Interviewer: The site has a methionine on a helix, with phenylalanines nearby. It belongs to a putative bacterial zinc ribbon domain-containing protein, and the binder is a nanobody.

The target sequence is: MDFCQSCGMPLENPGDHGTGSDGGIDNDYWCHCLVAGRFTEPDITMEEMIDKVVGYMENHADIPKGQARPMLVTFMPTLKRWKGEGYFPPTLKHKN

The starting nanobody, numbered sequentially rather than by an antibody scheme, is: EVQLVESGGGLVQAGGSLRLSCVASGIGASLNFAAWYRQPPGNERDWVATILGDVTRYADSVKGRFTVSRDNAKNTLYLQMNSLEPEDTATYYCWDLSRKIWGQGTLVTVSS

In silico complex, binder last:
Amino acid sequence: MDFCQSCGMPLENPGDHGTGSDGGIDNDYWCHCLVAGRFTEPDITMEEMIDKVVGYMENHADIPKGQARPMLVTFMPTLKRWKGEGYFPPTLKHKN
Amino acid sequence: EVQLVESGGGLVQAGGSLRLSCVASGIGASLNFAAWYRQPPGNERDWVATILGDVTRYADSVKGRFTVSRDNAKNTLYLQMNSLEPEDTATYYCWDLSRKIWGQGTLVTVSS
Repeated sequence: MDFCQSCGMPLENPGDHGTGSDGGIDNDYWCHCLVAGRFTEPDITMEEMIDKVVGYMENHADIPKGQARPMLVTFMPTLKRWKGEGYFPPTLKHKN
Repeated sequence: EVQLVESGGGLVQAGGSLRLSCVASGIGASLNFAAWYRQPPGNERDWVATILGDVTRYADSVKGRFTVSRDNAKNTLYLQMNSLEPEDTATYYCWDLSRKIWGQGTLVTVSS
């Protein structure tokens, strides 16, 4: 994926990616969201994640205050983590 | 330097249509995560539509009337606006997450 399926962070380089349960690069999640096949914040809610990303966008992406949230509330539920797909171990995602 | 340039704005009667374009230029330009915002006269900039990969999402006020799309070969984001209403009058801005930049805007005026 071109962006994290938990928070929406762009995944442009291999170092941006999280790691799977086998220690390999995960294709779906950011390195600060998935480590060794586990979410770094396993109990965070989607609303709490939206709050964090709103703060990031307003502080670092030149979005006017109050204008990131309308977009994120429609977008965040489409991500794999939040629509119930979660993380699948690499052996479930690869053909052998 | 990466720049976003919007175009296609103008004066249109209510019920009419316009297609806006946002061209990304410069080395490394990308519109994989991009959005349209609009600023009505005297108001704040409001979110209109987002494209992220193949996923599109819209503000409720424009759902069913507006369509966002992207042509990667031309590094261009489009906003097709149909069934325009006077409340759609605004300066429309393109925004890109990867570069954290805005375009300069294109004015849309919808007359009753």

How do they meet?

Designer: That methionine, the target's Met71, lies against the nanobody's Phe33, Trp47 and Thr50. CDR2 also reaches the target's Phe3 and Phe75, while CDR3 and the framework cover its loop from Ala61 to Pro64. All structures and shifts in binding here come from computation, not measurement. Each mutant is compared with the reference, the best design so far.

Interviewer: What does Ser30Gly + Asn32Ser + Thr50Phe do?

Designer: It is predicted to bind more tightly and becomes the reference. In CDR2, Phe50 keeps threonine's contact with the target's Met71 and adds Phe75, while the nanobody's Val55 gains the target's Phe3. In CDR1, position 30 makes no lasting contact either way, and position 32 shifts from grazing the target's Asp2 to grazing Pro10 and Glu12. Fuller hydrophobic packing is a plausible cause, though no change is isolated.

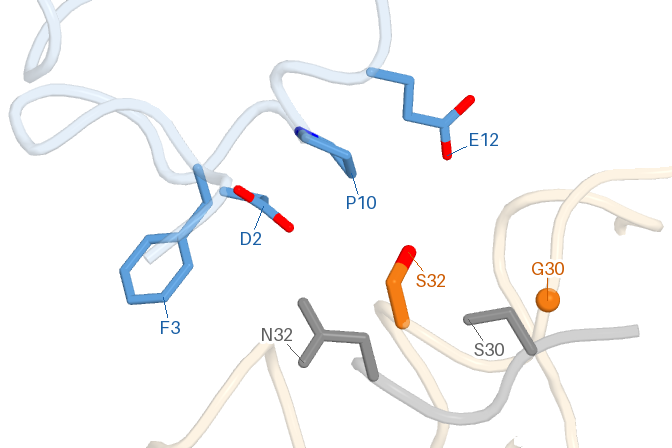
Asn32Ser and Ser30Gly near the target's Asp2, Phe3, Pro10 and Glu12, with old side chains gray, new ones orange and target residues blue. The close-ups each come from a single predicted structure, whose polar contacts are dashed; the text counts only contacts that most of the models share.

Interviewer: And Leu52Val + Lys100Phe?

Designer: Predicted binding is far worse, with no reliable pose. In the reference, Leu52 rests on the target's Phe3, Gly8 and Phe75, and CDR3's Lys100 on its His60 and Ala61. Valine shortens one side chain and phenylalanine stiffens the other, but I cannot say which matters.

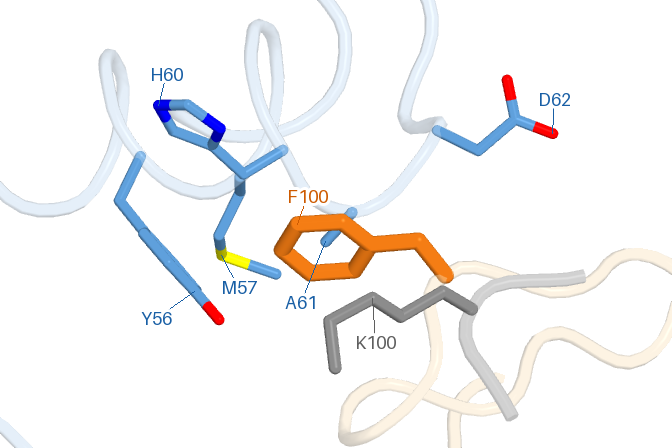
Lys100Phe, laid onto the reference pose, beside the target's Tyr56, His60 and Ala61.

Interviewer: What about Phe50Trp + Leu52Val?

Designer: This pair is computed to be unfavorable. Trp50 adds the target's Thr74 to Met71 and Phe75, while Val52 loses Gly8. The nanobody's Phe33 trades the target's Pro10 for Phe75, Trp47 loses Thr74, and Val55 loses Phe3. The larger ring may be displacing its neighbors.

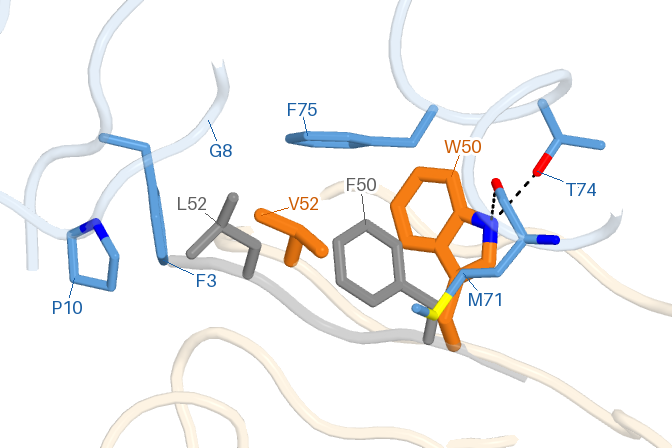
Phe50Trp and Leu52Val with the target's Phe3, Gly8, Met71, Thr74 and Phe75.

Interviewer: How does Val55Pro + Tyr58Phe + Leu97Asn fare?

Designer: It is predicted to bind much more weakly, and its placement is uncertain. Val55 normally covers the target's Phe3 and Phe75, Tyr58 just brushes Thr74, and Leu97 lies against Pro10. Proline could distort CDR2, and polar asparagine may be a poor partner for the target's proline ring.

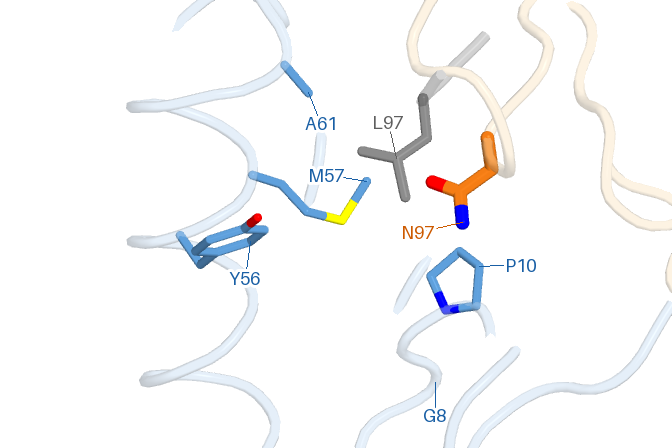
Leu97Asn near the target's Gly8, Pro10 and Met57.

Interviewer: Take Phe33Ile + Leu52Ile + Gly53Glu.

Designer: The set is predicted to be severely damaging, leaving no dependable complex. It removes the Phe33 ring from the target's Pro10 and moves the branch point of the side chain against Phe3 and Phe75. Gly53 has no stable contact, but glutamate brings bulk and charge into CDR2.

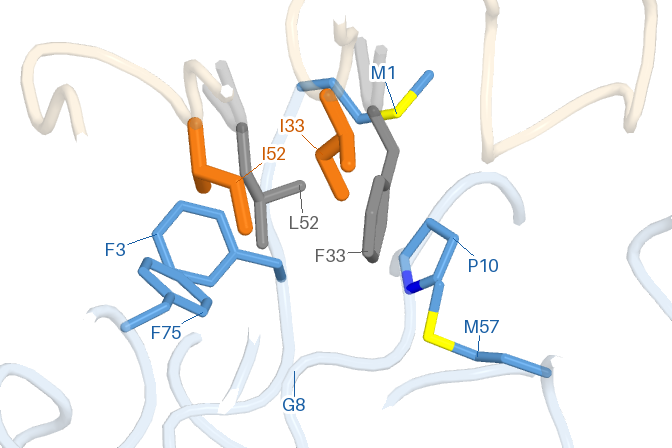
Phe33Ile and Leu52Ile with the target's Phe3, Pro10, Met57 and Phe75.

Interviewer: Suppose the ring stays, in Phe33Tyr + Gly53Leu?

Designer: Binding is again predicted to be far weaker, without a trustworthy pose. Tyrosine adds a hydroxyl to the ring that meets the target's Pro10, and burying one can be costly. Alternatively, CDR2 may need glycine's backbone freedom.

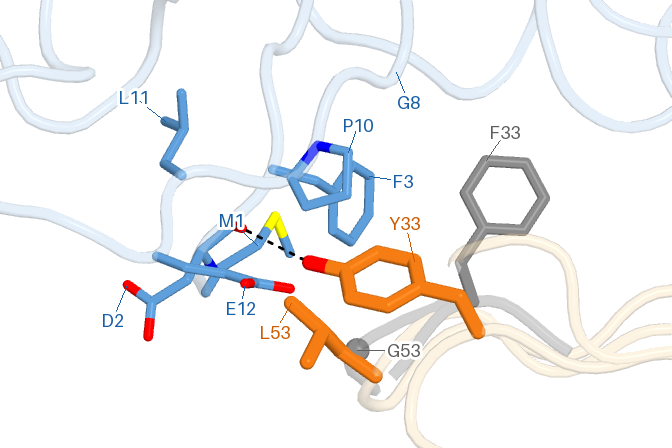
Phe33Tyr and Gly53Leu near the target's Asp2, Phe3 and Pro10.

Interviewer: What happens with Phe50Tyr + Lys100Arg?

Designer: These conservative changes are computed to be highly unfavorable, and no clear pose emerges. Tyrosine could put a polar group against the target's Met71 and Phe75. Arginine keeps the charge beside its His60 and Ala61 but has a broader tip. Either might be responsible.

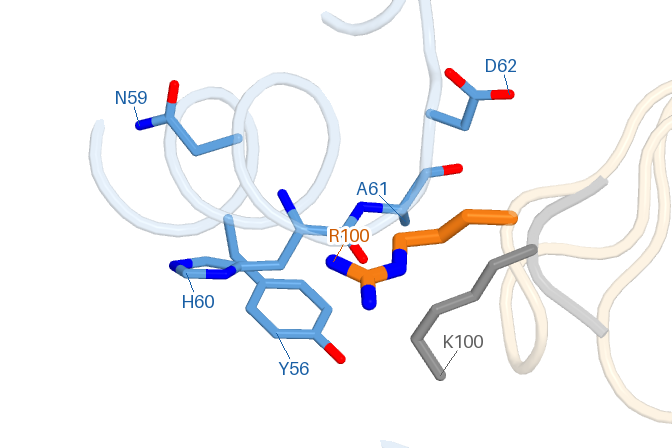
Lys100Arg, superimposed on the reference pose, near the target's Tyr56, His60 and Asp62.

Interviewer: And Leu52Ile + Lys100Leu?

Designer: That mutant is predicted to bind far worse and has no convincing placement. Isoleucine alters the shape presented to the target's Phe3, Gly8 and Phe75, while leucine removes length and charge near His60. The reference contacts do not settle the cause.

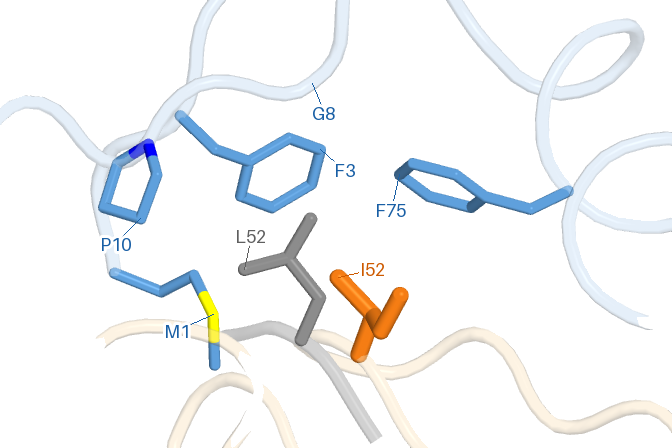
Leu52Ile beside the target's Phe3, Gly8 and Phe75.

Interviewer: How about Ser32Gly + Gly53Leu?

Designer: The prediction is much weaker binding, with the pose unresolved. Ser32 only skims the target's Pro10 and Glu12, and Gly53 holds nothing steadily, so lost contacts explain little. I suspect loop shape, since one loop gains a glycine and another loses one.

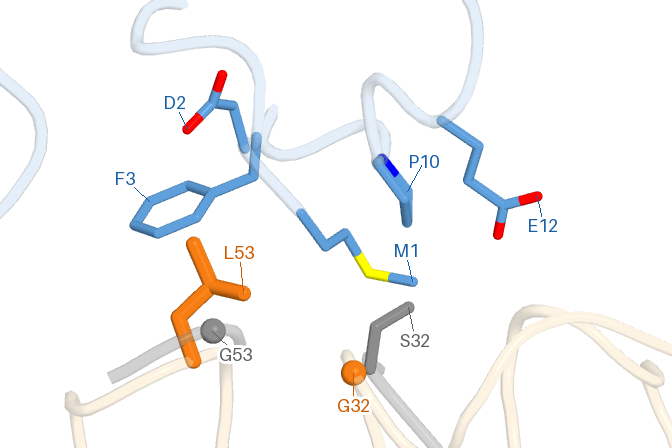
Ser32Gly and Gly53Leu near the target's Phe3, Pro10 and Glu12.

Interviewer: What of Phe33Val + Gly53Asp?

Designer: It is predicted to be very damaging, and the complex is too uncertain to read. Valine may be too short to replace the ring on the target's Pro10, and aspartate puts a charge into CDR2 beside a largely hydrophobic patch.

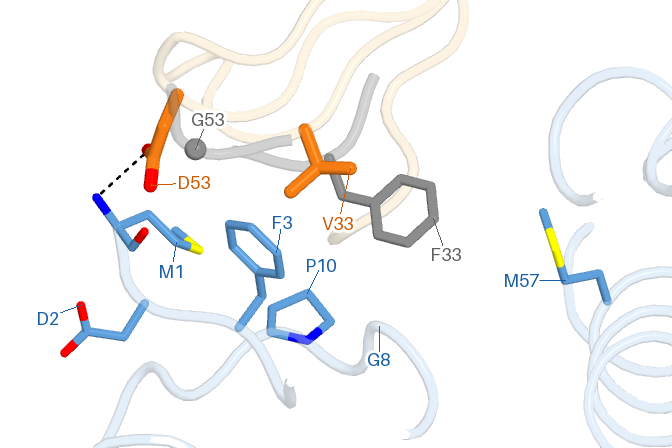
Phe33Val and Gly53Asp with the target's Asp2, Phe3, Pro10 and Met57.

Interviewer: Consider Ala29Asp + Ala35Val + Arg57Gln.

Designer: Together they are computed to be strongly unfavorable, with no settled pose. Ala29 grazes the target's Glu12, which could repel aspartate. Ala35 grazes Met71, where valine might crowd. Arg57 lies along the target's Thr74 and hydrogen-bonds to its backbone, which the shorter glutamine may not reach.

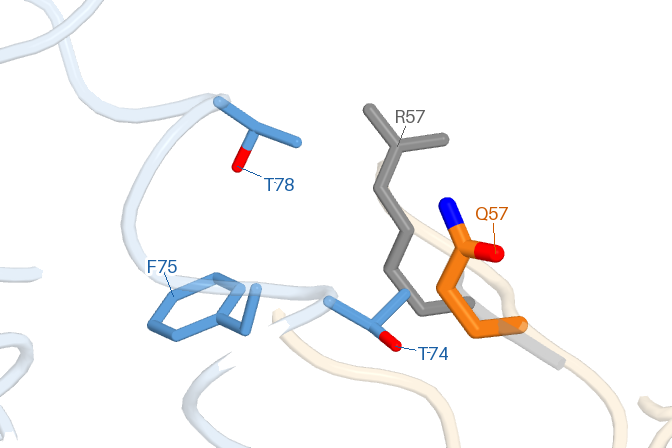
Arg57Gln beside the target's Thr74, Phe75 and Thr78.

Interviewer: What does Ala29Leu + Leu52Asn give?

Designer: It is predicted to bind better and takes over as the reference. Asn52 still lies against the target's Phe3 and Phe75, and its amide turns leucine's packing on Gly8 into a backbone hydrogen bond. That may help, although Leu29 could act indirectly: it loses alanine's light touch on the target's Glu12 and has no steady partner. The nanobody's Trp95 also loses the target's Met57.

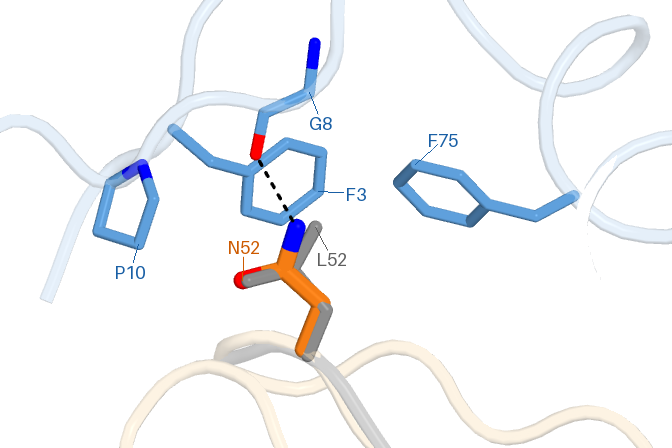
Leu52Asn with the target's Phe3, Gly8, Pro10 and Phe75.

Interviewer: From there, Phe33Met + Lys100Met?

Designer: Much weaker binding is predicted. Phe33 now sits on the target's Pro10 and Met57, whereas Met33 merely brushes Gly8. Met100 keeps the target's Ala61 and adds Tyr56, and Trp95 and Leu97 gain its Met57 and Met71 respectively. But the nanobody's Ser32 and Asn52 lose hydrogen bonds to the target's Glu12 and Gly8, and Val55 leaves Phe3. The ring may help seat this side of the interface.

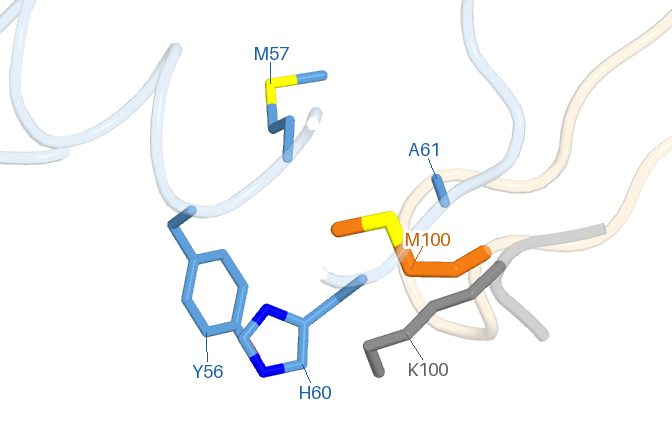
Lys100Met near the target's Tyr56, His60 and Ala61.

Interviewer: And Phe33Ile + Ala35Val?

Designer: This is predicted to be heavily damaging, with no credible pose. Isoleucine replaces the flat ring on the target's Pro10 and Met57, while valine adds bulk beside its Met71. Both branch close to the backbone and may fit poorly.

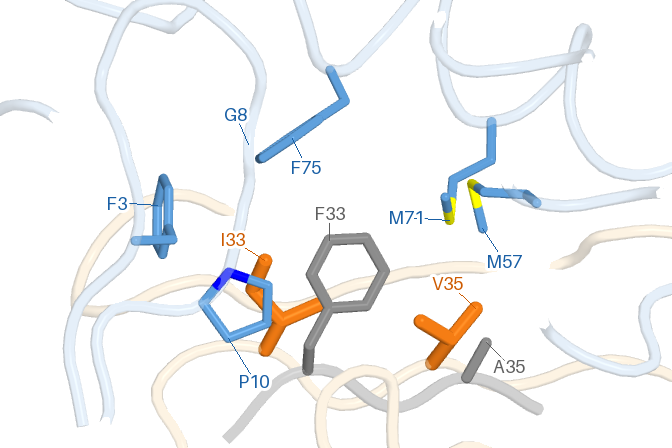
Phe33Ile and Ala35Val with the target's Pro10, Met57 and Met71.

Interviewer: What about Phe50Leu + Asn52Val?

Designer: The pair is predicted to be advantageous, so it is the new reference. Leu50 keeps the target's Met71 and Phe75. Val52 keeps Phe3 and Phe75 but gives up the hydrogen bond to Gly8, and the nanobody's Trp95 regains the target's Met57. Val52 also appears in the earlier unfavorable mutants, so its value probably depends on the accompanying residues, perhaps a smaller neighbor at 50.

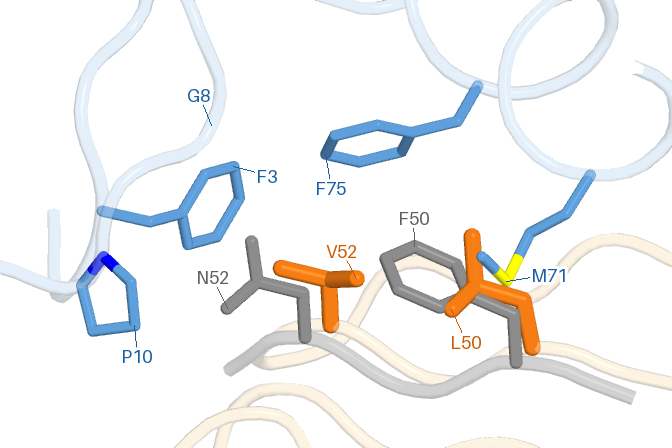
Phe50Leu and Asn52Val against the target's Phe3, Met71 and Phe75.

Interviewer: How does Leu50Phe + Gly53His + Tyr58Asp do?

Designer: It is predicted to bind far more weakly. Phe50 keeps the target's Met71 but swaps Phe75 for Pro70 and Thr74. His53 settles on Phe3 and Phe75, where glycine only grazed Phe3, and Asp58 loses tyrosine's slight contact with Thr74. Val52 loses the target's Phe3, and the framework's hydrogen bonds to its Gln67 rearrange. The added rings may shift the whole fit.

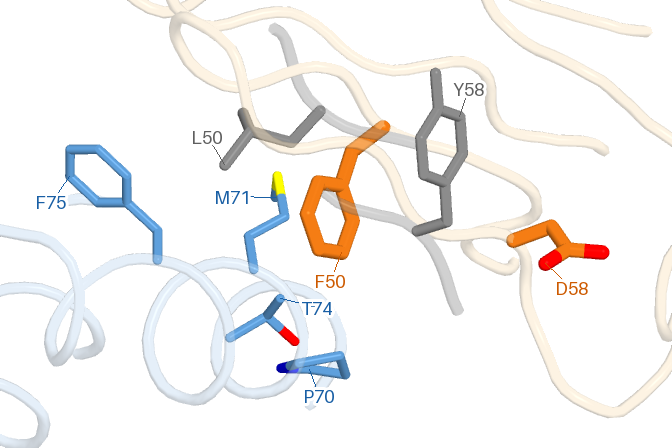
Leu50Phe and Tyr58Asp near the target's Pro70, Met71, Thr74 and Phe75.

Interviewer: And Leu50Ile + Val52Asn + Gly53Asn?

Designer: Predicted binding falls sharply. Positions 50 and 52 keep their partners, but Asn52 does not recover its bond to the target's Gly8. Asn53 meets the target's Phe3 and hydrogen-bonds to the Met1 backbone, while Phe33 loses the target's Met57 and Val55 its Phe75. A new bond at the chain's end may not repay that lost packing.

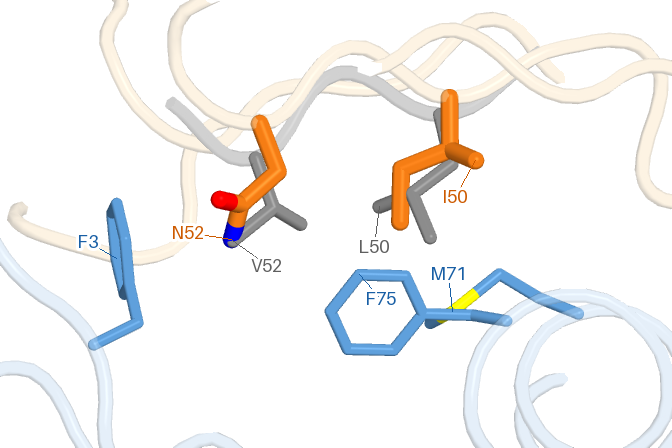
Leu50Ile and Val52Asn with the target's Phe3, Met71 and Phe75.

Interviewer: What does Arg57Lys + Ser98Leu do?

Designer: It is predicted to be tolerated, with about the same binding, and the reference stays. Lys57 still touches the target's Thr74 but loses the backbone hydrogen bond and Thr78. In CDR3, Leu98 trades serine's bond to the target's Glu12 for packing against Pro10 and Glu12. Phe33, Trp95 and Leu97 gain hydrophobic contacts while Trp102 loses the target's Pro64, so gains and losses may cancel.

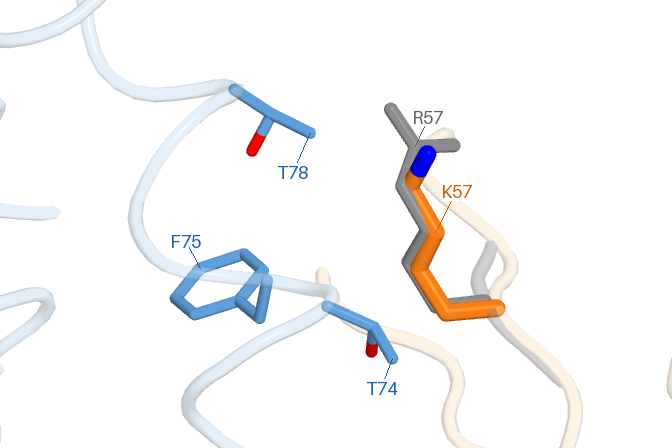
Arg57Lys beside the target's Thr74, Phe75 and Thr78.

Interviewer: Which design is best overall?

Designer: The one carrying Ala29Leu + Ser30Gly + Asn32Ser + Thr50Leu + Leu52Val. It is predicted to bind far more tightly than the start, with a confidently modelled interface.

Its sequence is: EVQLVESGGGLVQAGGSLRLSCVASGIGLGLSFAAWYRQPPGNERDWVALIVGDVTRYADSVKGRFTVSRDNAKNTLYLQMNSLEPEDTATYYCWDLSRKIWGQGTLVTVSS

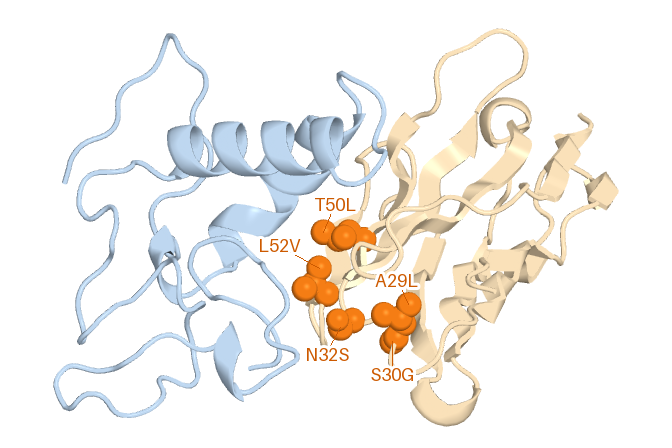
The whole final complex, with the target pale blue, the nanobody pale orange and side chains that differ from the start as orange spheres.

Interviewer: So what does this target want?

Designer: The predictions favor moderate-sized hydrophobic side chains over the target's Phe3, Met71 and Phe75, supplied by Leu50, Val52 and Val55, with 50 and 52 chosen together. Phe33 and Trp95 cover the target's Met57, Leu97 its Pro10, and Trp47 the helix around Met71. Tyr37, Glu44 and Arg45 hydrogen-bond to the target's Gln67, and Trp95 and Trp102 to the backbone of its Ala61 and Asp62, though these five are never varied. The polar contacts of Arg57 and Ser98 appear exchangeable for packing.

The predictions also favor keeping Phe33, Ala35, Gly53 and Lys100, and avoiding tryptophan or tyrosine at 50. Every mutant that departs from this is computed to be unfavorable, although each carries other changes that may share the blame.